The target was the Lar family restriction alleviation protein from Maricaulaceae, possibly a single domain of it.

Target sequence: MTIEEFKYMLPCPICGGQFQCGPHRYEGHTLDVYRVHVCGGCELGNHDGWGREHEAKLIALCERNGESIPERLPNGLLPFNPPRRRG

Starting nanobody, numbered sequentially along the chain: DVQLVESGGGLVQPGGSLRLSCAASGDVLRILYTGWYRQAPGKQRELVATIDNGGGTEYADSVKGRFTISRDNAKNTVYLQMNSLRPEDTAVYYCNADKLLLTAELEEYWGQGTLVTVSS

Predicted starting complex, target first:
Amino acid sequence: MTIEEFKYMLPCPICGGQFQCGPHRYEGHTLDVYRVHVCGGCELGNHDGWGREHEAKLIALCERNGESIPERLPNGLLPFNPPRRRG
Amino acid sequence: DVQLVESGGGLVQPGGSLRLSCAASGDVLRILYTGWYRQAPGKQRELVATIDNGGGTEYADSVKGRFTISRDNAKNTVYLQMNSLRPEDTAVYYCNADKLLLTAELEEYWGQGTLVTVSS
């Protein structure tokens, strides 16, 4: 067995759940403006907007990254994976 | 930790072709996305093309059908094949990569840039 056969298991920064991110399988989703990678459960549960219990973490990530807080969706929730402004 | 070095820029006539290379070195594990950006004088940097670790690609509308991004995993190198070049493609081209840290945060890396000039 080589190092390439190991699974890199990471804790989701939002929910704490474990997900595999490398070397042979990349689960989850990269979030552009929030600059973190989250598990598939977070997408399943929050793709129409982040649940309000997560808002403080997401706002803190935007502030840490020097990004503006994204415009809220019509339902009042922060968007799941808004793009960074690029120009 | 990761170094990105672009090469392949130069002067070319309209209609010509160039191939840019972005060689990655250092701790290259968990690079999830690599992309090419360009910046013309007086303009904001704009996305040109990206390739993810599964081989999925995305292109700016202005380059679709003319530019192709590809990767050679054995060499840790990403390429941008630029065909049918136009004067408006003149810019400094930058390689960019997102690496996933063990904290599940992304760390962004940039190369120094390579100049492409398409003379009209």

Every structure and outcome below was predicted by computer, and none has been confirmed by experiment.

Trial 1 substituted L to V at binder position 29 in CDR1 and A to P at position 104 in CDR3. L29 had grazed target Y8, while A104 lay against target P13 and formed a backbone hydrogen bond with target H37. Binding was expected to be about the same. V29 had no steady contact, and the pose shifted, placing P104 against target L10. Proline cannot donate a backbone hydrogen bond, and binder L106 also lost its bond to target R35, but gains such as binder Y37 bonding to target D32 may have compensated. The starting design was kept.

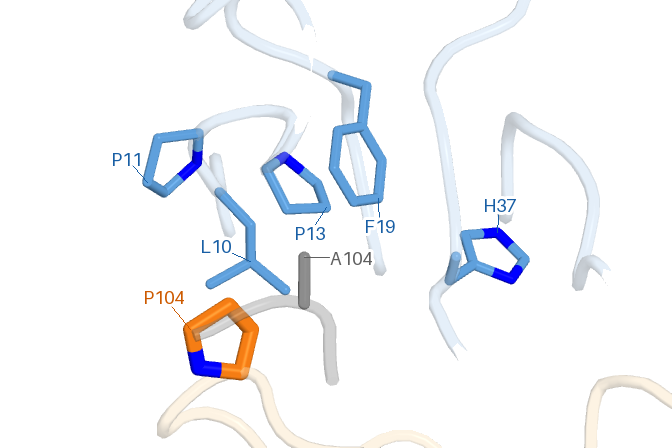
A to P at binder position 104, with the old side chain gray, the new one orange, and target L10, P11, P13, F19 and H37 blue. These views use one predicted model apiece and draw its polar contacts as dashes; the text follows the consensus of the predictions, so the two can differ.

Trial 2 substituted L to I at position 32 in CDR1 and L to R at position 100 in CDR3. L32 had rested on target Y26, and L100 against target L10, C21 and H37. The variant was expected to be a far weaker binder. It could not be placed reliably on the target. A charged arginine plausibly suited that largely nonpolar patch poorly, although the branched isoleucine may have contributed.

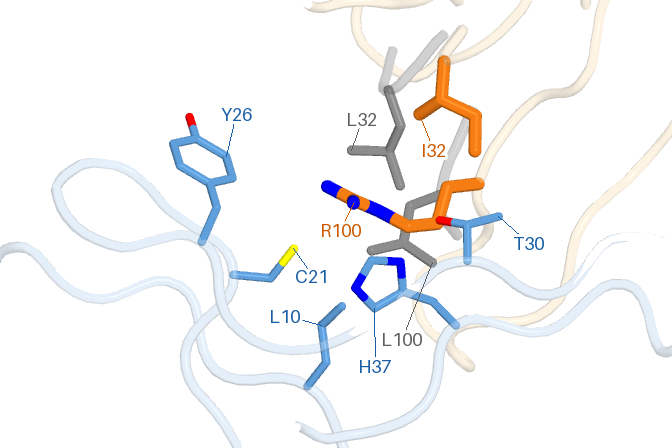
L to R at position 100 and L to I at position 32, with target L10, C21, Y26, T30 and H37.

In trial 3, the substitutions were R to S at position 30 in CDR1 and L to N at position 102 in CDR3. R30 had brushed target Y8, C21 and Y26, and L102 had leaned on target L10. Predicted binding hardly changed. S30 made no lasting contact and N102 only skimmed target L10 and P11, suggesting that neither original side chain was essential in this pose.

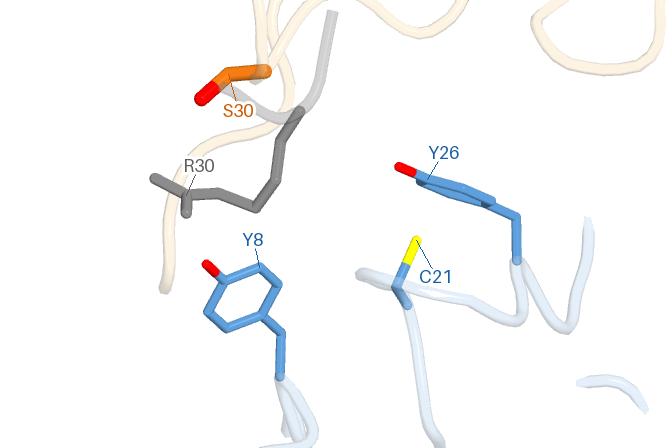
R to S at position 30, with target Y8, C21 and Y26.

Trial 4 substituted E to I at position 105 in CDR3, where the glutamate had formed a salt bridge with target R64. The variant was expected to bind about as well as the starting design. I105 lay against R64 instead, so either nonpolar contact made up for the charge pair or the pair had contributed little.

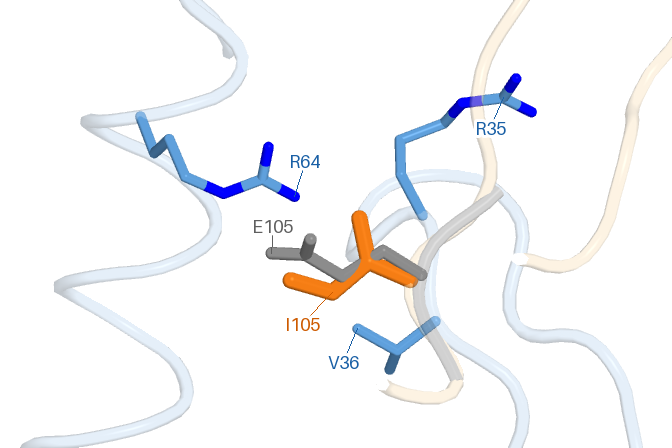
E to I at position 105, with target R35, V36 and R64.

Trial 5 combined R to V at position 30 with L to W at position 106 in CDR3. R30 had only light contacts, whereas L106 nestled against target T30, R35 and V36 and shared a backbone hydrogen bond with R35. A much weaker binder was expected, and no dependable pose emerged. Since position 30 had tolerated serine, the likelier cause was a tryptophan too bulky for the leucine's site, though it was not tested alone.

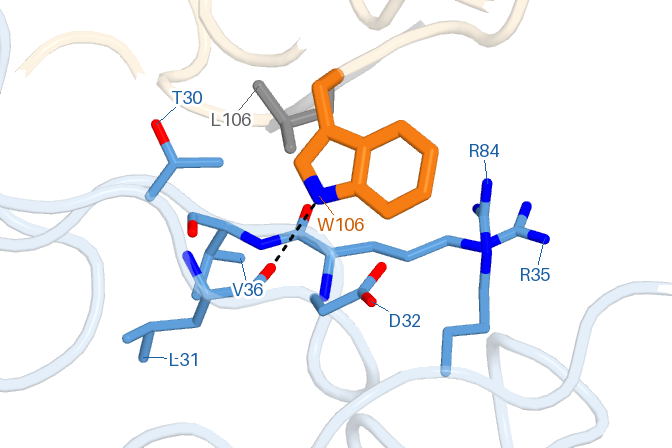
L to W at position 106, with target T30, L31, D32, R35, V36 and R84.

Trial 6 made two CDR3 substitutions, L to V at position 101 and A to E at position 104. L101 had grazed target L10, and A104 contacted target P13 and the H37 backbone. This pair was expected to give a far weaker binder. Its placement was uncertain. A negative charge may have been unwelcome beside the nonpolar residues around target P13, or valine may have altered the loop's shape.

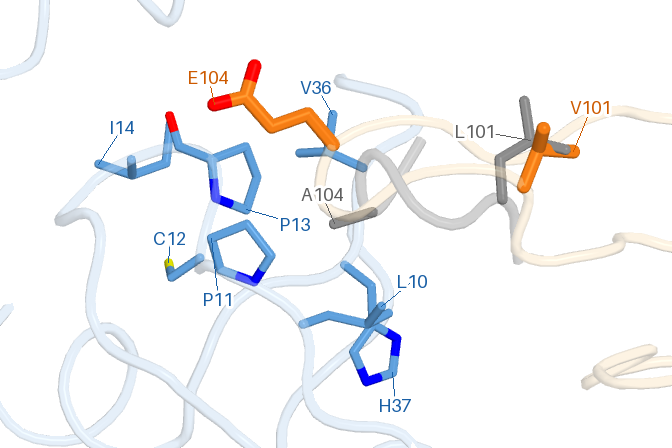
A to E at position 104 and L to V at position 101, laid onto the earlier design's pose, with target L10, P11, C12, P13, I14, V36 and H37.

Trial 7 substituted N to H at position 53 in CDR2 and A to G at position 104. N53 had sat against target Y26, and A104 against target P13 and H37. The result was expected to be a weaker binder, and its position on the target remained unresolved. Glycine may have loosened CDR3, or histidine may have fitted poorly beside Y26. The trial could not separate these effects.

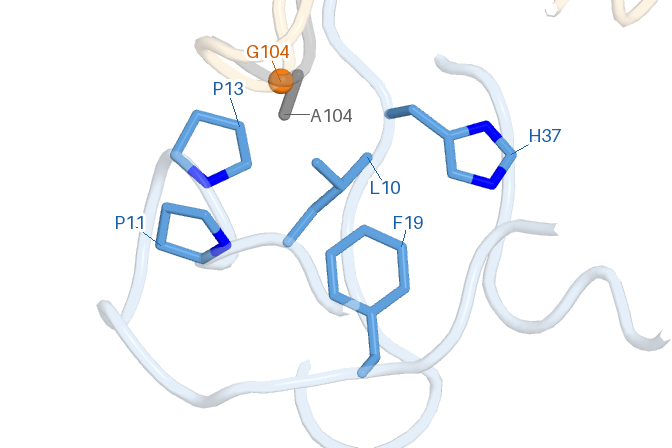
A to G at position 104, with target L10, P11, P13, F19 and H37.

Trial 8 substituted E to N at position 105, the salt bridge partner of target R64. No appreciable change in binding was expected. N105 formed a hydrogen bond with R64. With acidic, nonpolar and neutral polar residues all faring alike, this position appeared permissive, and the starting design remained the best design so far.

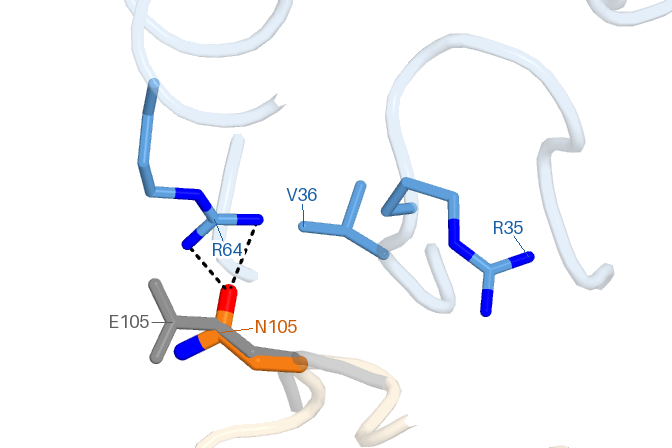
E to N at position 105, with target R35, V36 and R64.

Trial 9 substituted L to F at position 32, where the leucine had rested on target Y26. The variant was expected to be a stronger binder. F32 kept that contact and also reached target C21 and H37. Its broad, flat ring probably filled the space among these residues more completely than leucine had. The substitution was carried forward.

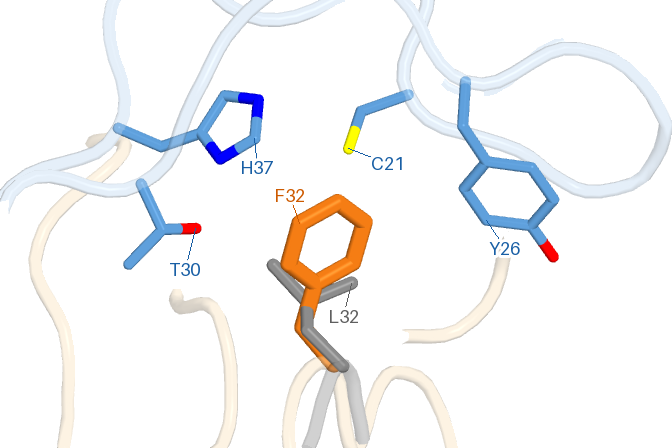
L to F at position 32, with target C21, Y26, T30 and H37.

Trial 10 substituted A to Q at position 104. In the best design so far, the alanine touched target P13 and F19 and bonded to the H37 backbone. A stronger binder was expected. The pose shifted, with Q104 lying along target L10 and hydrogen bonding to the backbone of target P11. Binder R30 settled against target C21 and Y26, and binder Y37 bonded to target D32, while binder L100 left target L10 and C21 and the salt bridge to target R64 was lost. Glutamine's length and uncharged amide likely favored this arrangement, and it was retained.

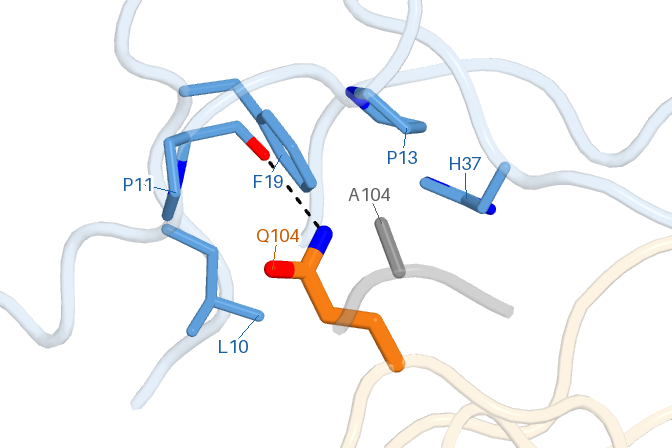
A to Q at position 104, with target L10, P11, P13, F19 and H37.

In trial 11, the substitution was E to A at position 58 in CDR2, which had made only glancing contact with target P83. The variant was expected to be a much weaker binder, and no reliable complex was obtained. That faint contact did not explain so large an effect.

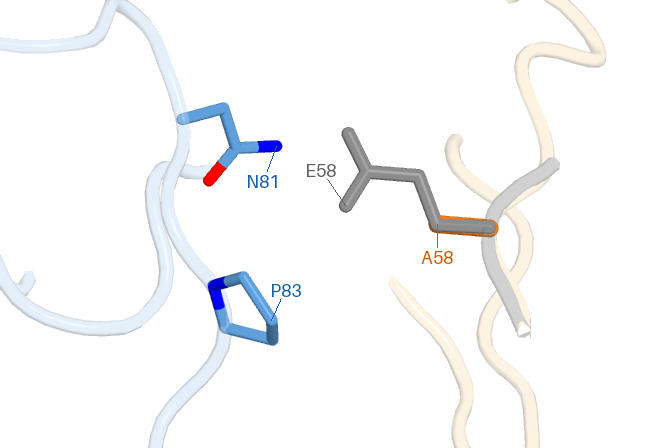
E to A at position 58, laid onto the earlier design's pose, with target N81 and P83.

Trial 12 made two CDR1 substitutions, L to V at position 29 and Y to F at position 33. L29 had brushed target Y26, and Y33 by then had no steady target contact. Together they were expected to yield a stronger binder. V29 sat firmly against Y26, F33 stayed off the target, and binder D52 gained contact with target H29. The shorter valine may have seated CDR1 better, but it had brought no net gain in trial 1, so the new pose or the loss of the tyrosine hydroxyl may also have mattered. Both substitutions were carried forward.

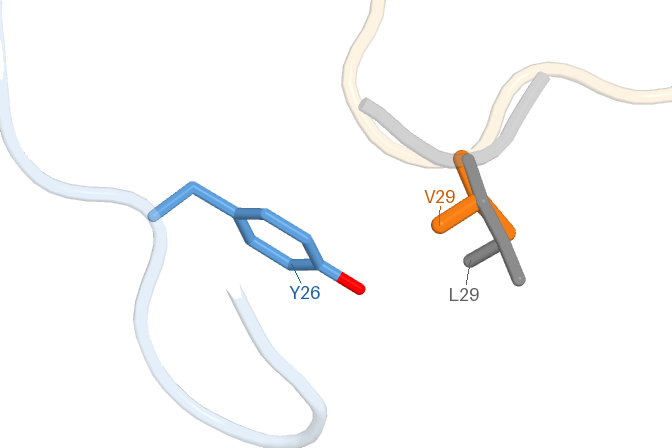
L to V at position 29, with target Y26.

Trial 13 substituted N to P at position 96, at the base of CDR3, where the asparagine had grazed target R86. The expectation was a far weaker binder. P96 had no stable contact, and although binder E105 regained its salt bridge with target R64, binder V29, L47 and D52 lost interactions with target Y26, P83 and H29, respectively. Proline probably distorted the backbone leading into the loop, with effects across the interface.

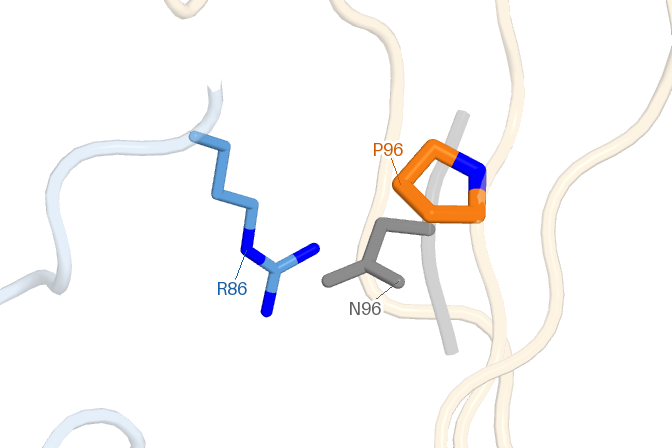
N to P at position 96, with target R86.

Trial 14 substituted N to H at position 53 and G to S at position 54 in CDR2. N53 had hydrogen bonded to the backbone of target Y26 and G28, and G54 had skimmed target H29. This variant was expected to be a weaker binder. H53 kept the Y26 bond but not the G28 bond, and S54 only brushed target H29 and E43. Binder F32 lost target Y26 and binder D52 lost target H29, despite new framework contacts with target R85 and R86. Either larger residue could have disturbed the close fit against this target loop.

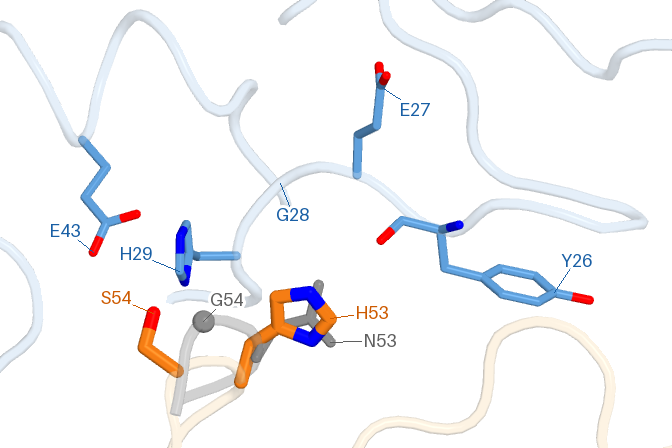
N to H at position 53 and G to S at position 54, with target Y26, E27, G28, H29 and E43.

Trial 15 substituted F to M at position 32, whose ring had contacted target C21, Y26 and H37. The variant was expected to be a far weaker binder than the best design so far. M32 retained only H37, and although binder L100 regained target C21, binder D52 lost its hydrogen bond to target H29. A flexible nonpolar chain apparently could not replace the ring's shape.

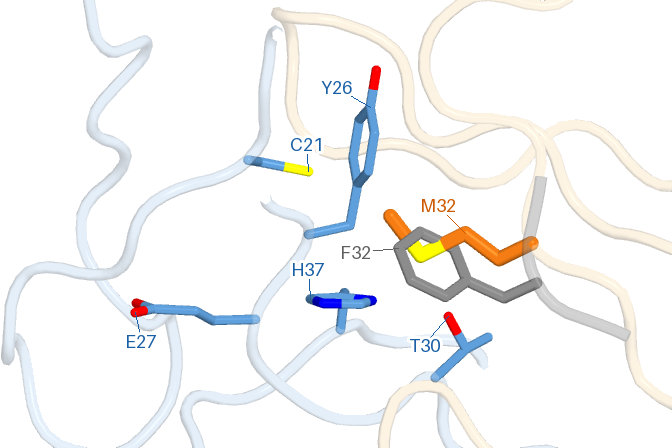
F to M at position 32, with target C21, Y26, E27, T30 and H37.

Trial 16 combined F to L at position 32 with Q to G at position 104. F32 had spanned target C21, Y26 and H37, while Q104 engaged target L10 and the P11 backbone. A much weaker binder was expected. The pose shifted, L32 touched only Y26, and G104 formed a backbone hydrogen bond with target H37. Binder V29 and R30 lost target Y26, and binder L47 lost target P83. Both substitutions removed side chains that had helped individually, so both probably contributed.

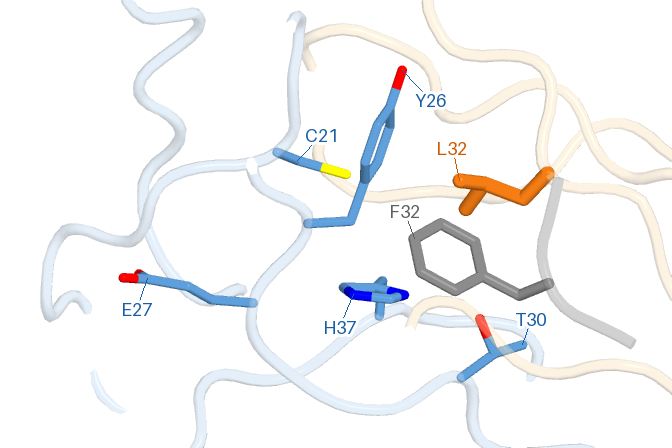
F to L at position 32, with target C21, Y26, E27, T30 and H37.

Trial 17 substituted G to R at position 54 and L to E at position 106. G54 had lightly touched target H29, and L106 had lain against target T30, R35 and V36. The pair was expected to make a far weaker binder, and no trustworthy pose was found. Despite the nearby R35, glutamate may have been a poor replacement for leucine's nonpolar contact, and arginine may have crowded the CDR2 turn.

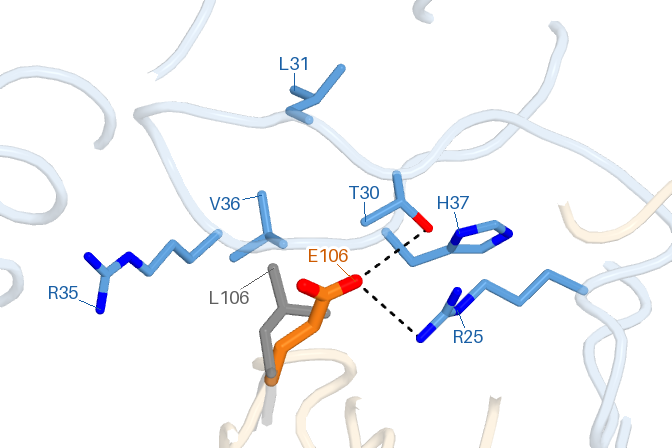
L to E at position 106, with target R25, T30, L31, R35, V36 and H37.

The best design overall came from trial 12 and carried L to V at position 29, L to F at position 32, Y to F at position 33 and A to Q at position 104. It had a confidently modelled interface and was expected to be a far stronger binder than the starting design.

Final sequence: DVQLVESGGGLVQPGGSLRLSCAASGDVVRIFFTGWYRQAPGKQRELVATIDNGGGTEYADSVKGRFTISRDNAKNTVYLQMNSLRPEDTAVYYCNADKLLLTQELEEYWGQGTLVTVSS

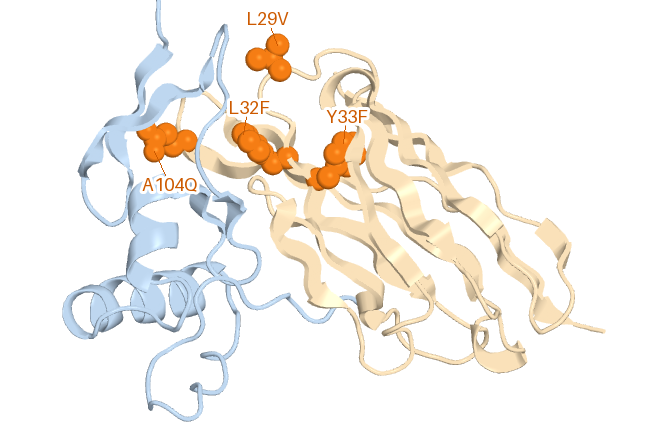
The whole final complex, with the target pale blue, the binder pale orange, and side chains that differ from the start as orange spheres.

For this target, the predictions favored an aromatic ring at binder position 32 spanning target C21, Y26 and H37, flanked by binder V29 and R30 against Y26. They also favored glutamine at position 104, long enough to lie along target L10 and bond to the P11 backbone. These two positions had the clearest support from single substitutions. In CDR2, binder D52 and N53 hydrogen bonded to the target loop from Y26 to H29, with the small G54 beside them. In CDR3, binder L100 covered target H37 and binder L106 covered target T30, R35 and V36. Salt bridges from binder D98 to target R35 and from binder E108 to target R84, and framework contacts from binder L47 to target P83 and binder Y37 and W110 to target R86, completed the interface but were never varied. Position 105 was permissive in the starting pose.

The predictions disfavored methionine or leucine in place of F32, proline at position 96 and, for unclear reasons, alanine at position 58. On the less certain evidence of paired substitutions, they also argued against charge at positions 100, 104 and 106, tryptophan at 106, glycine at 104, histidine at 53 and larger residues at 54.